The starting design is a nanobody directed at a DUF3168 domain-containing protein from Microbacteriaceae, and it sits with its CDR2 loop against a target helix. All structures and binding outcomes here come from computation, not experiment.

Target sequence: MRQHTAWLVATIQEIPALATKTFVTVAKYPAPSADVKVLPPYVVIHPTAGADKSDRLDGPAVTQSPRFVVHAVGLNADQAAWAAEAIKDQLLINGRGVIPEIPGERPGQVWYTSPLPIQLDTDVSPALCYHVAECGFSSDPA

Starting nanobody: QVQLVETGGGLVQPGGSLRLSCTASGFDFELYAMTWYRQAPGKQRELVAVINVLGTTRNYTDSVRGRFTISRDNTKNMVYLQMNSLKPEDTAVYYCNVNGLDSWGQGTQVTVSS

The two are predicted to dock like this:
Amino acid sequence: MRQHTAWLVATIQEIPALATKTFVTVAKYPAPSADVKVLPPYVVIHPTAGADKSDRLDGPAVTQSPRFVVHAVGLNADQAAWAAEAIKDQLLINGRGVIPEIPGERPGQVWYTSPLPIQLDTDVSPALCYHVAECGFSSDPA
Amino acid sequence: QVQLVETGGGLVQPGGSLRLSCTASGFDFELYAMTWYRQAPGKQRELVAVINVLGTTRNYTDSVRGRFTISRDNTKNMVYLQMNSLKPEDTAVYYCNVNGLDSWGQGTQVTVSS
């Protein structure tokens, strides 16, 4: 799980504006918060337990299926959409998912979906816009 | 509880080299970009270099590109700055940092003087 998350983080960090503004919610040091404000655009990655539940239980080797929710945050809808599109462009090339580089594993292509319109987060002041994406991949032992 | 400890600074002649080290603790080091900043006397702190979580992307301010190299060792929670072809204008206190967080170590002094 950690090396799958690290790959996604490193891939998003290739976007210059997001290189120091990519956060992971399960990390010991999450930001932004009420006490740690970050000027958009920024990205929050939420690794999900669903990735472990998609592992097969009946084989000699365990295929992993890491899954992530990715929030691209903007000062307004245009900025959130910009950040979301920049992230999508790192993960899909010509409509096809990239193949992650995970040491000791054989990952498949990234899948990516964006099921929701741009959302408004009114729990912060000033309100922010965010885009919700989900992505993941399967990865076999090498 | 973020702790950042910079070492490796010193006095060096122009054209010389130094290697700075930063030991980081109190956070999941492998999940965050790391940066080097520097602050010369009478100036604001400025970004020097950035490295992503895997070391696959490295960026530098123009004045150091080609002379400085940022690197990291995620097994030791360390980040490094190799400084070659040092110039008097590189004289500064150097700081490492995580994601621009307002948590700073004491820094390490680099002085380039004949």

In CDR2, Val53 and Leu54 cover a small nonpolar patch formed by target Ala6, Val9 and Ala10. Binder Asn52 hydrogen-bonds to the helix backbone, and Thr57 rests against target Glu14. In CDR1, Asp28 and Glu30 form salt bridges with target Arg2, while Asn99 in CDR3 meets target Thr20.

What does an aromatic ring do in the binder mutation Leu54→Phe? It brings a large predicted loss. Leucine lies against target Ala6 and Ala10, whereas the variant cannot be placed reliably. A rigid ring may fit poorly so close to the helix.

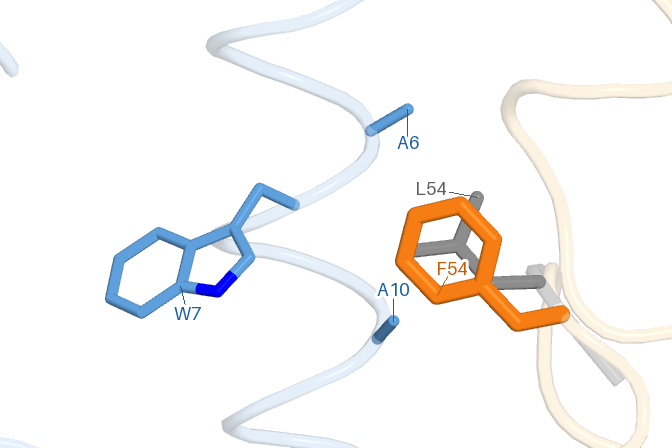
Leu54→Phe beside target Ala6, Trp7 and Ala10, with the old side chain gray, the new one orange and target residues blue. Here and below, any dashes link polar atoms that lie close in one sampled model; the text counts only contacts that most of the models share.

How about the more flexible Leu54→Gln? This is predicted to bind far worse, and its placement is uncertain. Glutamine offers a polar amide to the alanine methyl groups that leucine covered. Together with phenylalanine, it suggests that both shape and nonpolar character matter here.

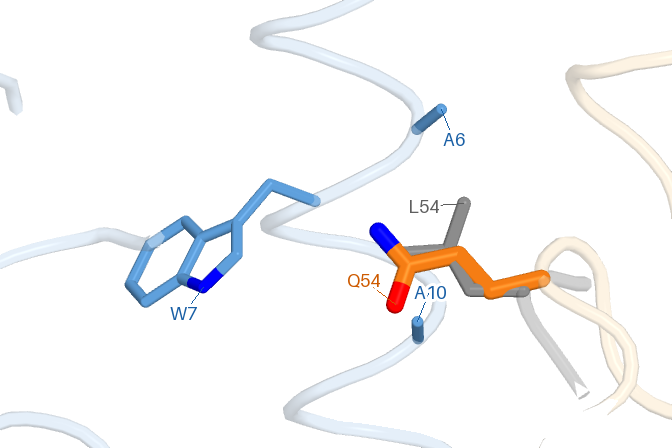
Leu54→Gln with target Ala6, Trp7 and Ala10.

In CDR1, what follows from Leu31→Pro? It is predicted to impair binding severely. Leucine only grazes target Arg2, Val9 and Ala27, yet no dependable complex emerges with proline. Those light contacts explain little, so proline may instead be distorting the loop.

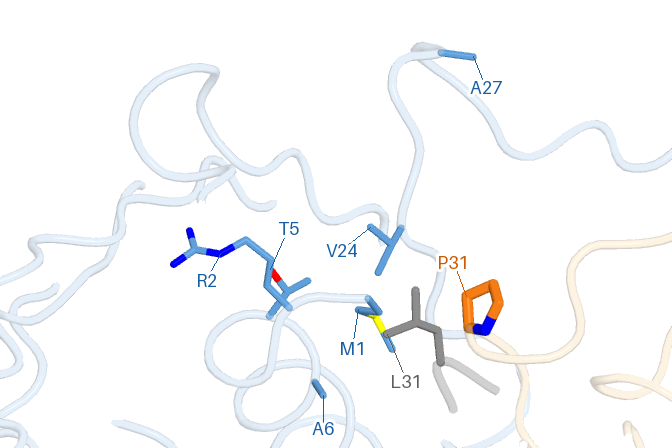
Leu31→Pro among target Met1, Arg2, Thr5, Ala6, Val24 and Ala27.

What happens when Tyr32→Phe/Asn52→Val removes polar groups from both loops? The predicted loss is large, with no clear binding arrangement. Binder Tyr32, which brushes target residues including Phe23 and Pro30, loses its hydroxyl, and valine cannot reproduce the side-chain hydrogen bond from Asn52 to target Ala10. Either mutation could be responsible.

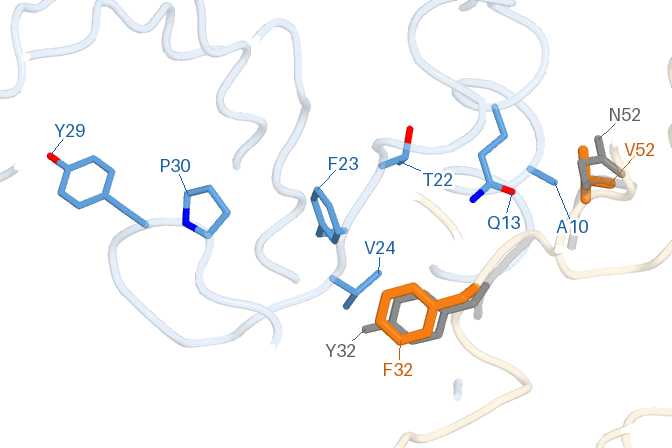
Tyr32→Phe/Asn52→Val with target residues including Ala10, Gln13, Phe23 and Pro30.

How does CDR2 respond to Val53→Pro? The variant is predicted to bind much worse and finds no convincing position. Valine touches target Val9 and Ala10 while its backbone hydrogen-bonds to target Gln13. Proline restricts the backbone and lacks an amide hydrogen, which could undo that bond.

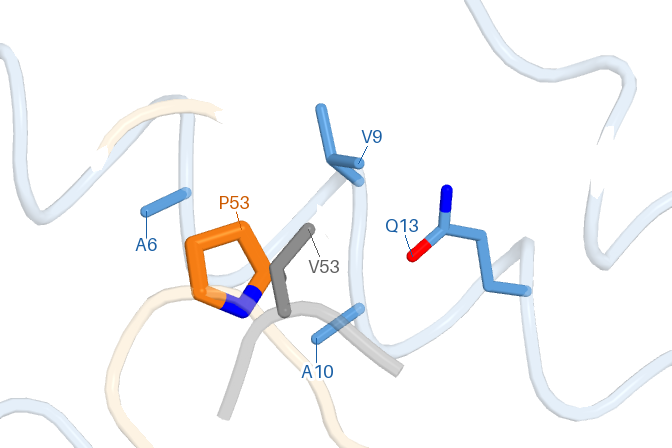
Val53→Pro beside target Ala6, Val9, Ala10 and Gln13.

What does positive charge do in Tyr32→Arg/Ala33→Lys? It is predicted to impair binding greatly. The original residues make only glancing contacts, alanine with target Gln13, Ala19 and Thr20, and the variant has no trustworthy placement. Long, charged side chains may be hard to accommodate, though their effects cannot be separated.

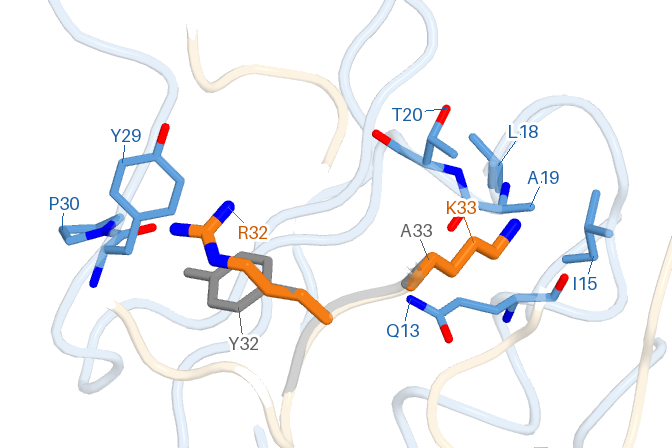
Tyr32→Arg/Ala33→Lys laid onto the earlier design's pose, near target residues including Gln13, Ala19, Thr20 and Tyr29.

And a lysine earlier in the loop, Gly26→Lys? Predicted binding is essentially unchanged. Glycine has no lasting contact, and lysine merely skims target Lys28. The hydrogen bond from binder Asn52 to target Ala10 disappears without an evident net cost. The starting design remains the baseline.

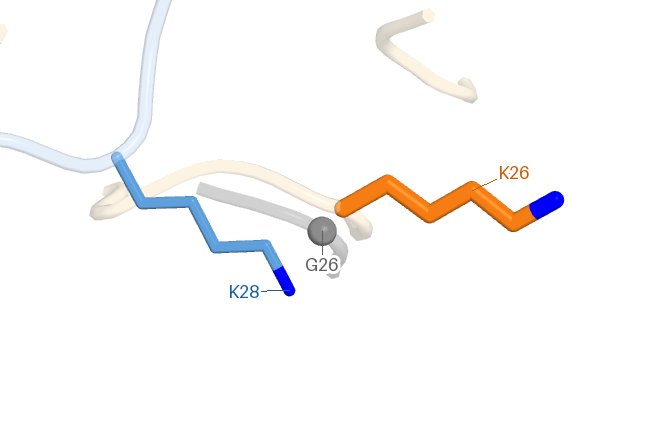
Gly26→Lys near target Lys28.

What comes of shrinking side chains with Thr57→Ser/Asn99→Gly? The result is a large predicted gain, and this variant becomes the baseline. Close contacts with target Glu14 and Thr20, respectively, both become faint, so the contacts do not explain the gain. Relief of crowding or loop strain is possible, but neither mutation can be credited alone.

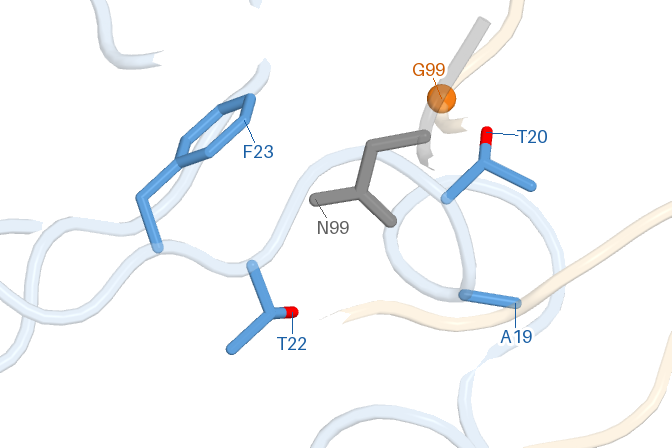
The Asn99→Gly mutation with target Ala19, Thr20, Thr22 and Phe23.

On this baseline, how does Val53→Pro fare? Again there is a large predicted loss. Valine now reaches target Met1 as well as Val9 and Ala10 and retains its backbone bond to Gln13, while proline leaves the complex unresolved. The repeat suggests a local requirement of CDR2.

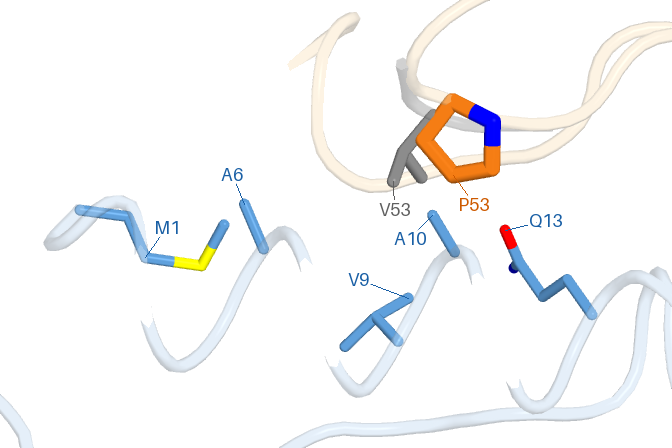
Val53→Pro with target Met1, Ala6, Val9, Ala10 and Gln13.

What if CDR3 takes on a ring through Gly99→Tyr? This is predicted to improve binding, and it is carried forward. Where glycine hardly reached target Thr20, tyrosine lies against it. The nanobody also shifts: its Val98 meets target Pro30, while its Leu31 and Tyr32 lose their packing against target Ala27. The benefit may reflect both the ring's broad surface and the new seating.

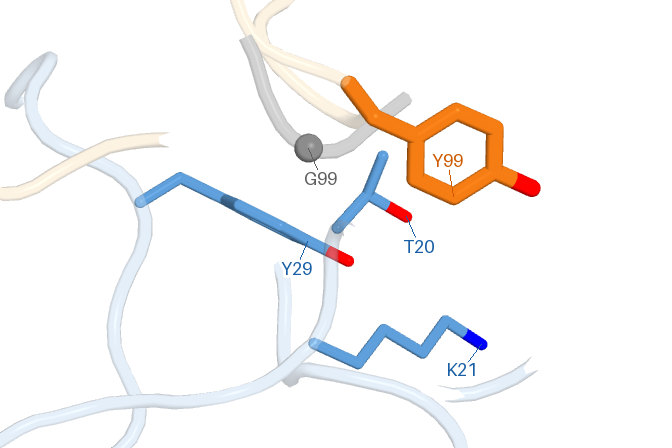
Gly99→Tyr beside target Thr20, Lys21 and Tyr29.

What is the effect of added nonpolar bulk in Val53→Phe/Gly100→Leu? The variant is predicted to bind far worse, and no reliable arrangement is found. Valine already fits against target Val9 and Ala10, so a ring may crowd the helix. Leucine could also interfere where glycine just brushes target Tyr29.

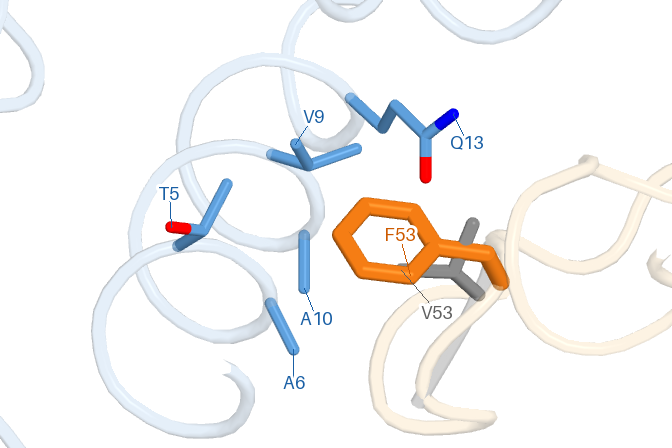
Val53→Phe laid onto the earlier design's pose, with target Thr5, Ala6, Val9, Ala10 and Gln13.

What does Asn52→Val do by itself? It produces a large predicted loss and an uncertain placement. Asparagine nestles against target Ala10 and Gln13 and hydrogen-bonds to the Ala10 backbone. Since that bond vanished harmlessly with Gly26→Lys, valine's branched shape may matter alongside its lack of polarity.

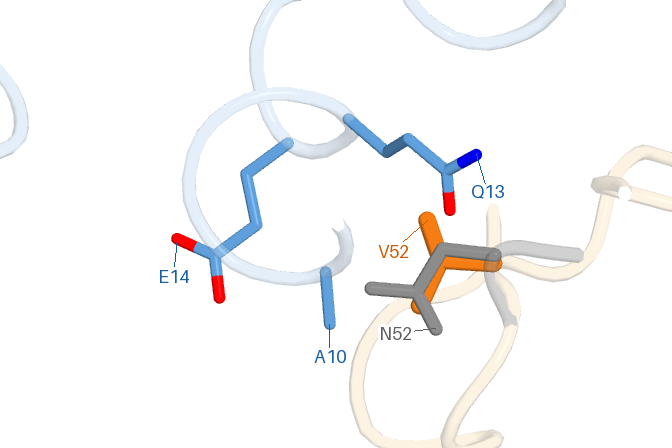
Asn52→Val near target Ala10, Gln13 and Glu14.

Suppose the mutations are Asn52→Gly/Ser57→Val? They are predicted to impair binding sharply, leaving no well-defined complex. Glycine removes the side chain that met target Ala10 and Gln13, while valine replaces a hydroxyl group now resting by the charged target Glu14. Either change, or both, may be costly.

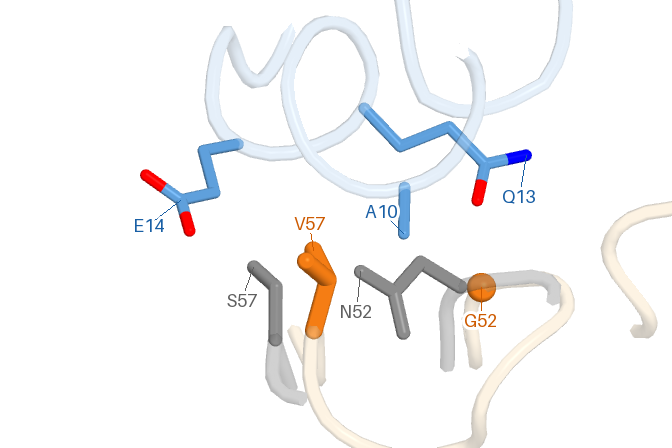
Asn52→Gly/Ser57→Val with target Ala10, Gln13 and Glu14.

How does an acid in CDR3, Gly100→Asp, play out? This variant is predicted to bind better and becomes the baseline. Glycine grazed target Tyr29, and aspartate has no persistent partner at all, although binder Val2 now settles against target Pro30. The effect may be indirect, perhaps through loop shape.

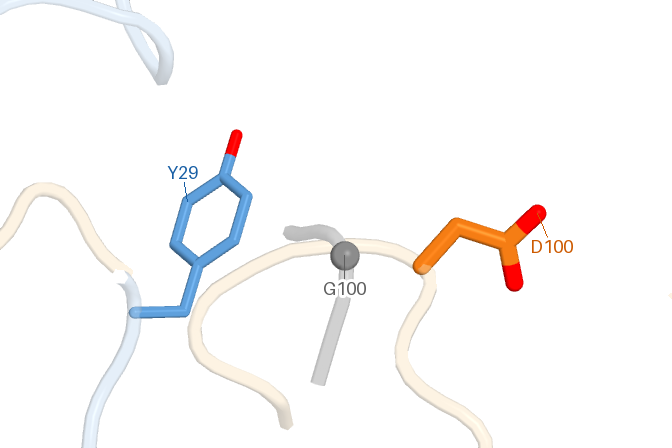
Gly100→Asp near target Tyr29.

What about lengthening a nearby acid with Asp102→Glu? Predicted binding stays about level, so the baseline stands. Aspartate has no stable contact, whereas glutamate reaches a hydrogen bond with target Ser33. That bond may do little more than replace one with water.

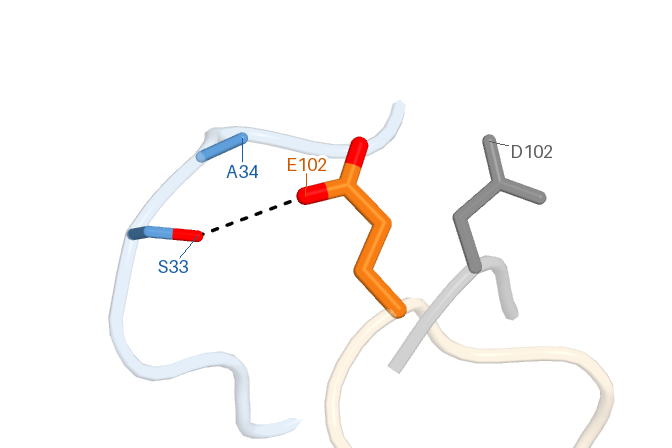
Asp102→Glu beside target Ser33 and Ala34.

What happens when Tyr99→Glu trades a ring for an acid? It gives a predicted loss and is not kept. Tyrosine lies against target Thr20 and Tyr29. Glutamate touches target Thr20 and Phe23 and hydrogen-bonds to Gln13 and the backbone of Lys21 and Thr22. Meanwhile, binder Tyr32 loses its bond to the target Lys28 backbone, and binder Ala33 its packing against Thr20. These losses, plus the cost of stripping water from a charge, may outweigh the new bonds.

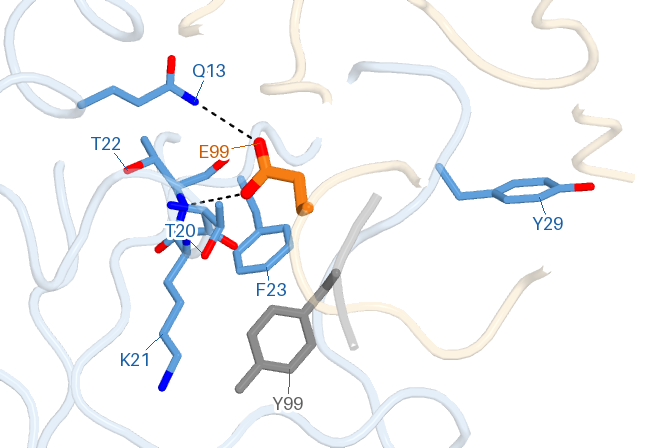
Tyr99→Glu among target Gln13, Thr20, Lys21, Thr22, Phe23 and Tyr29.

The best design overall carries Thr57→Ser/Asn99→Tyr/Gly100→Asp. It is predicted to bind far better than the start, with a confidently modelled interface.

Final nanobody: QVQLVETGGGLVQPGGSLRLSCTASGFDFELYAMTWYRQAPGKQRELVAVINVLGTSRNYTDSVRGRFTISRDNTKNMVYLQMNSLKPEDTAVYYCNVYDLDSWGQGTQVTVSS

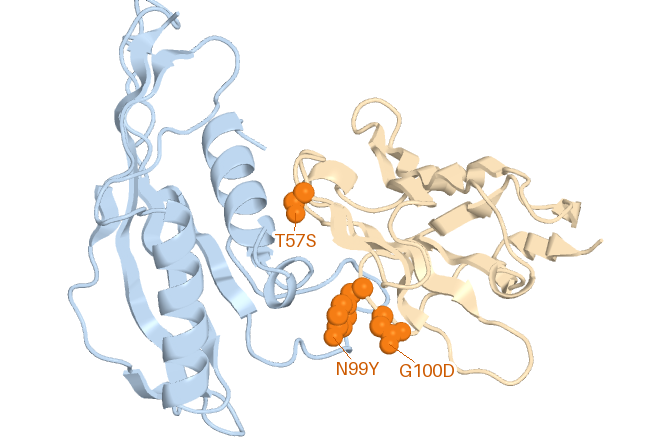
The whole final complex, with the target pale blue, the binder pale orange and the side chains that differ from the start as orange spheres.

Against this target, the predictions favor a binder that keeps its CDR2 fitted to the helix: a compact polar Asn52 by target Ala10 and Gln13, and aliphatic Val53 and Leu54 over target Ala6, Val9 and Ala10. Binder Ser57 sits by target Glu14, though its own contribution is never isolated.

They also favor nonpolar and aromatic contact with the target's loops. Binder Tyr99 covers target Thr20 and Tyr29, flanked by binder Ala33 and Leu101, while binder Val2, Phe27, Tyr32 and Val98 gather around target Pro30. Aspartate is preferred to glycine at binder position 100 despite lacking a steady contact. Binder Glu30 and Leu31 meet target Met1, and the initial salt bridges to target Arg2 are absent from the final model.

The predictions argue against proline at binder positions 31 and 53, valine at 52, phenylalanine or glutamine at 54, paired positive charges at 32 and 33, and glutamate at 99. On this surface, extra hydrogen bonds alone do not ensure a predicted gain.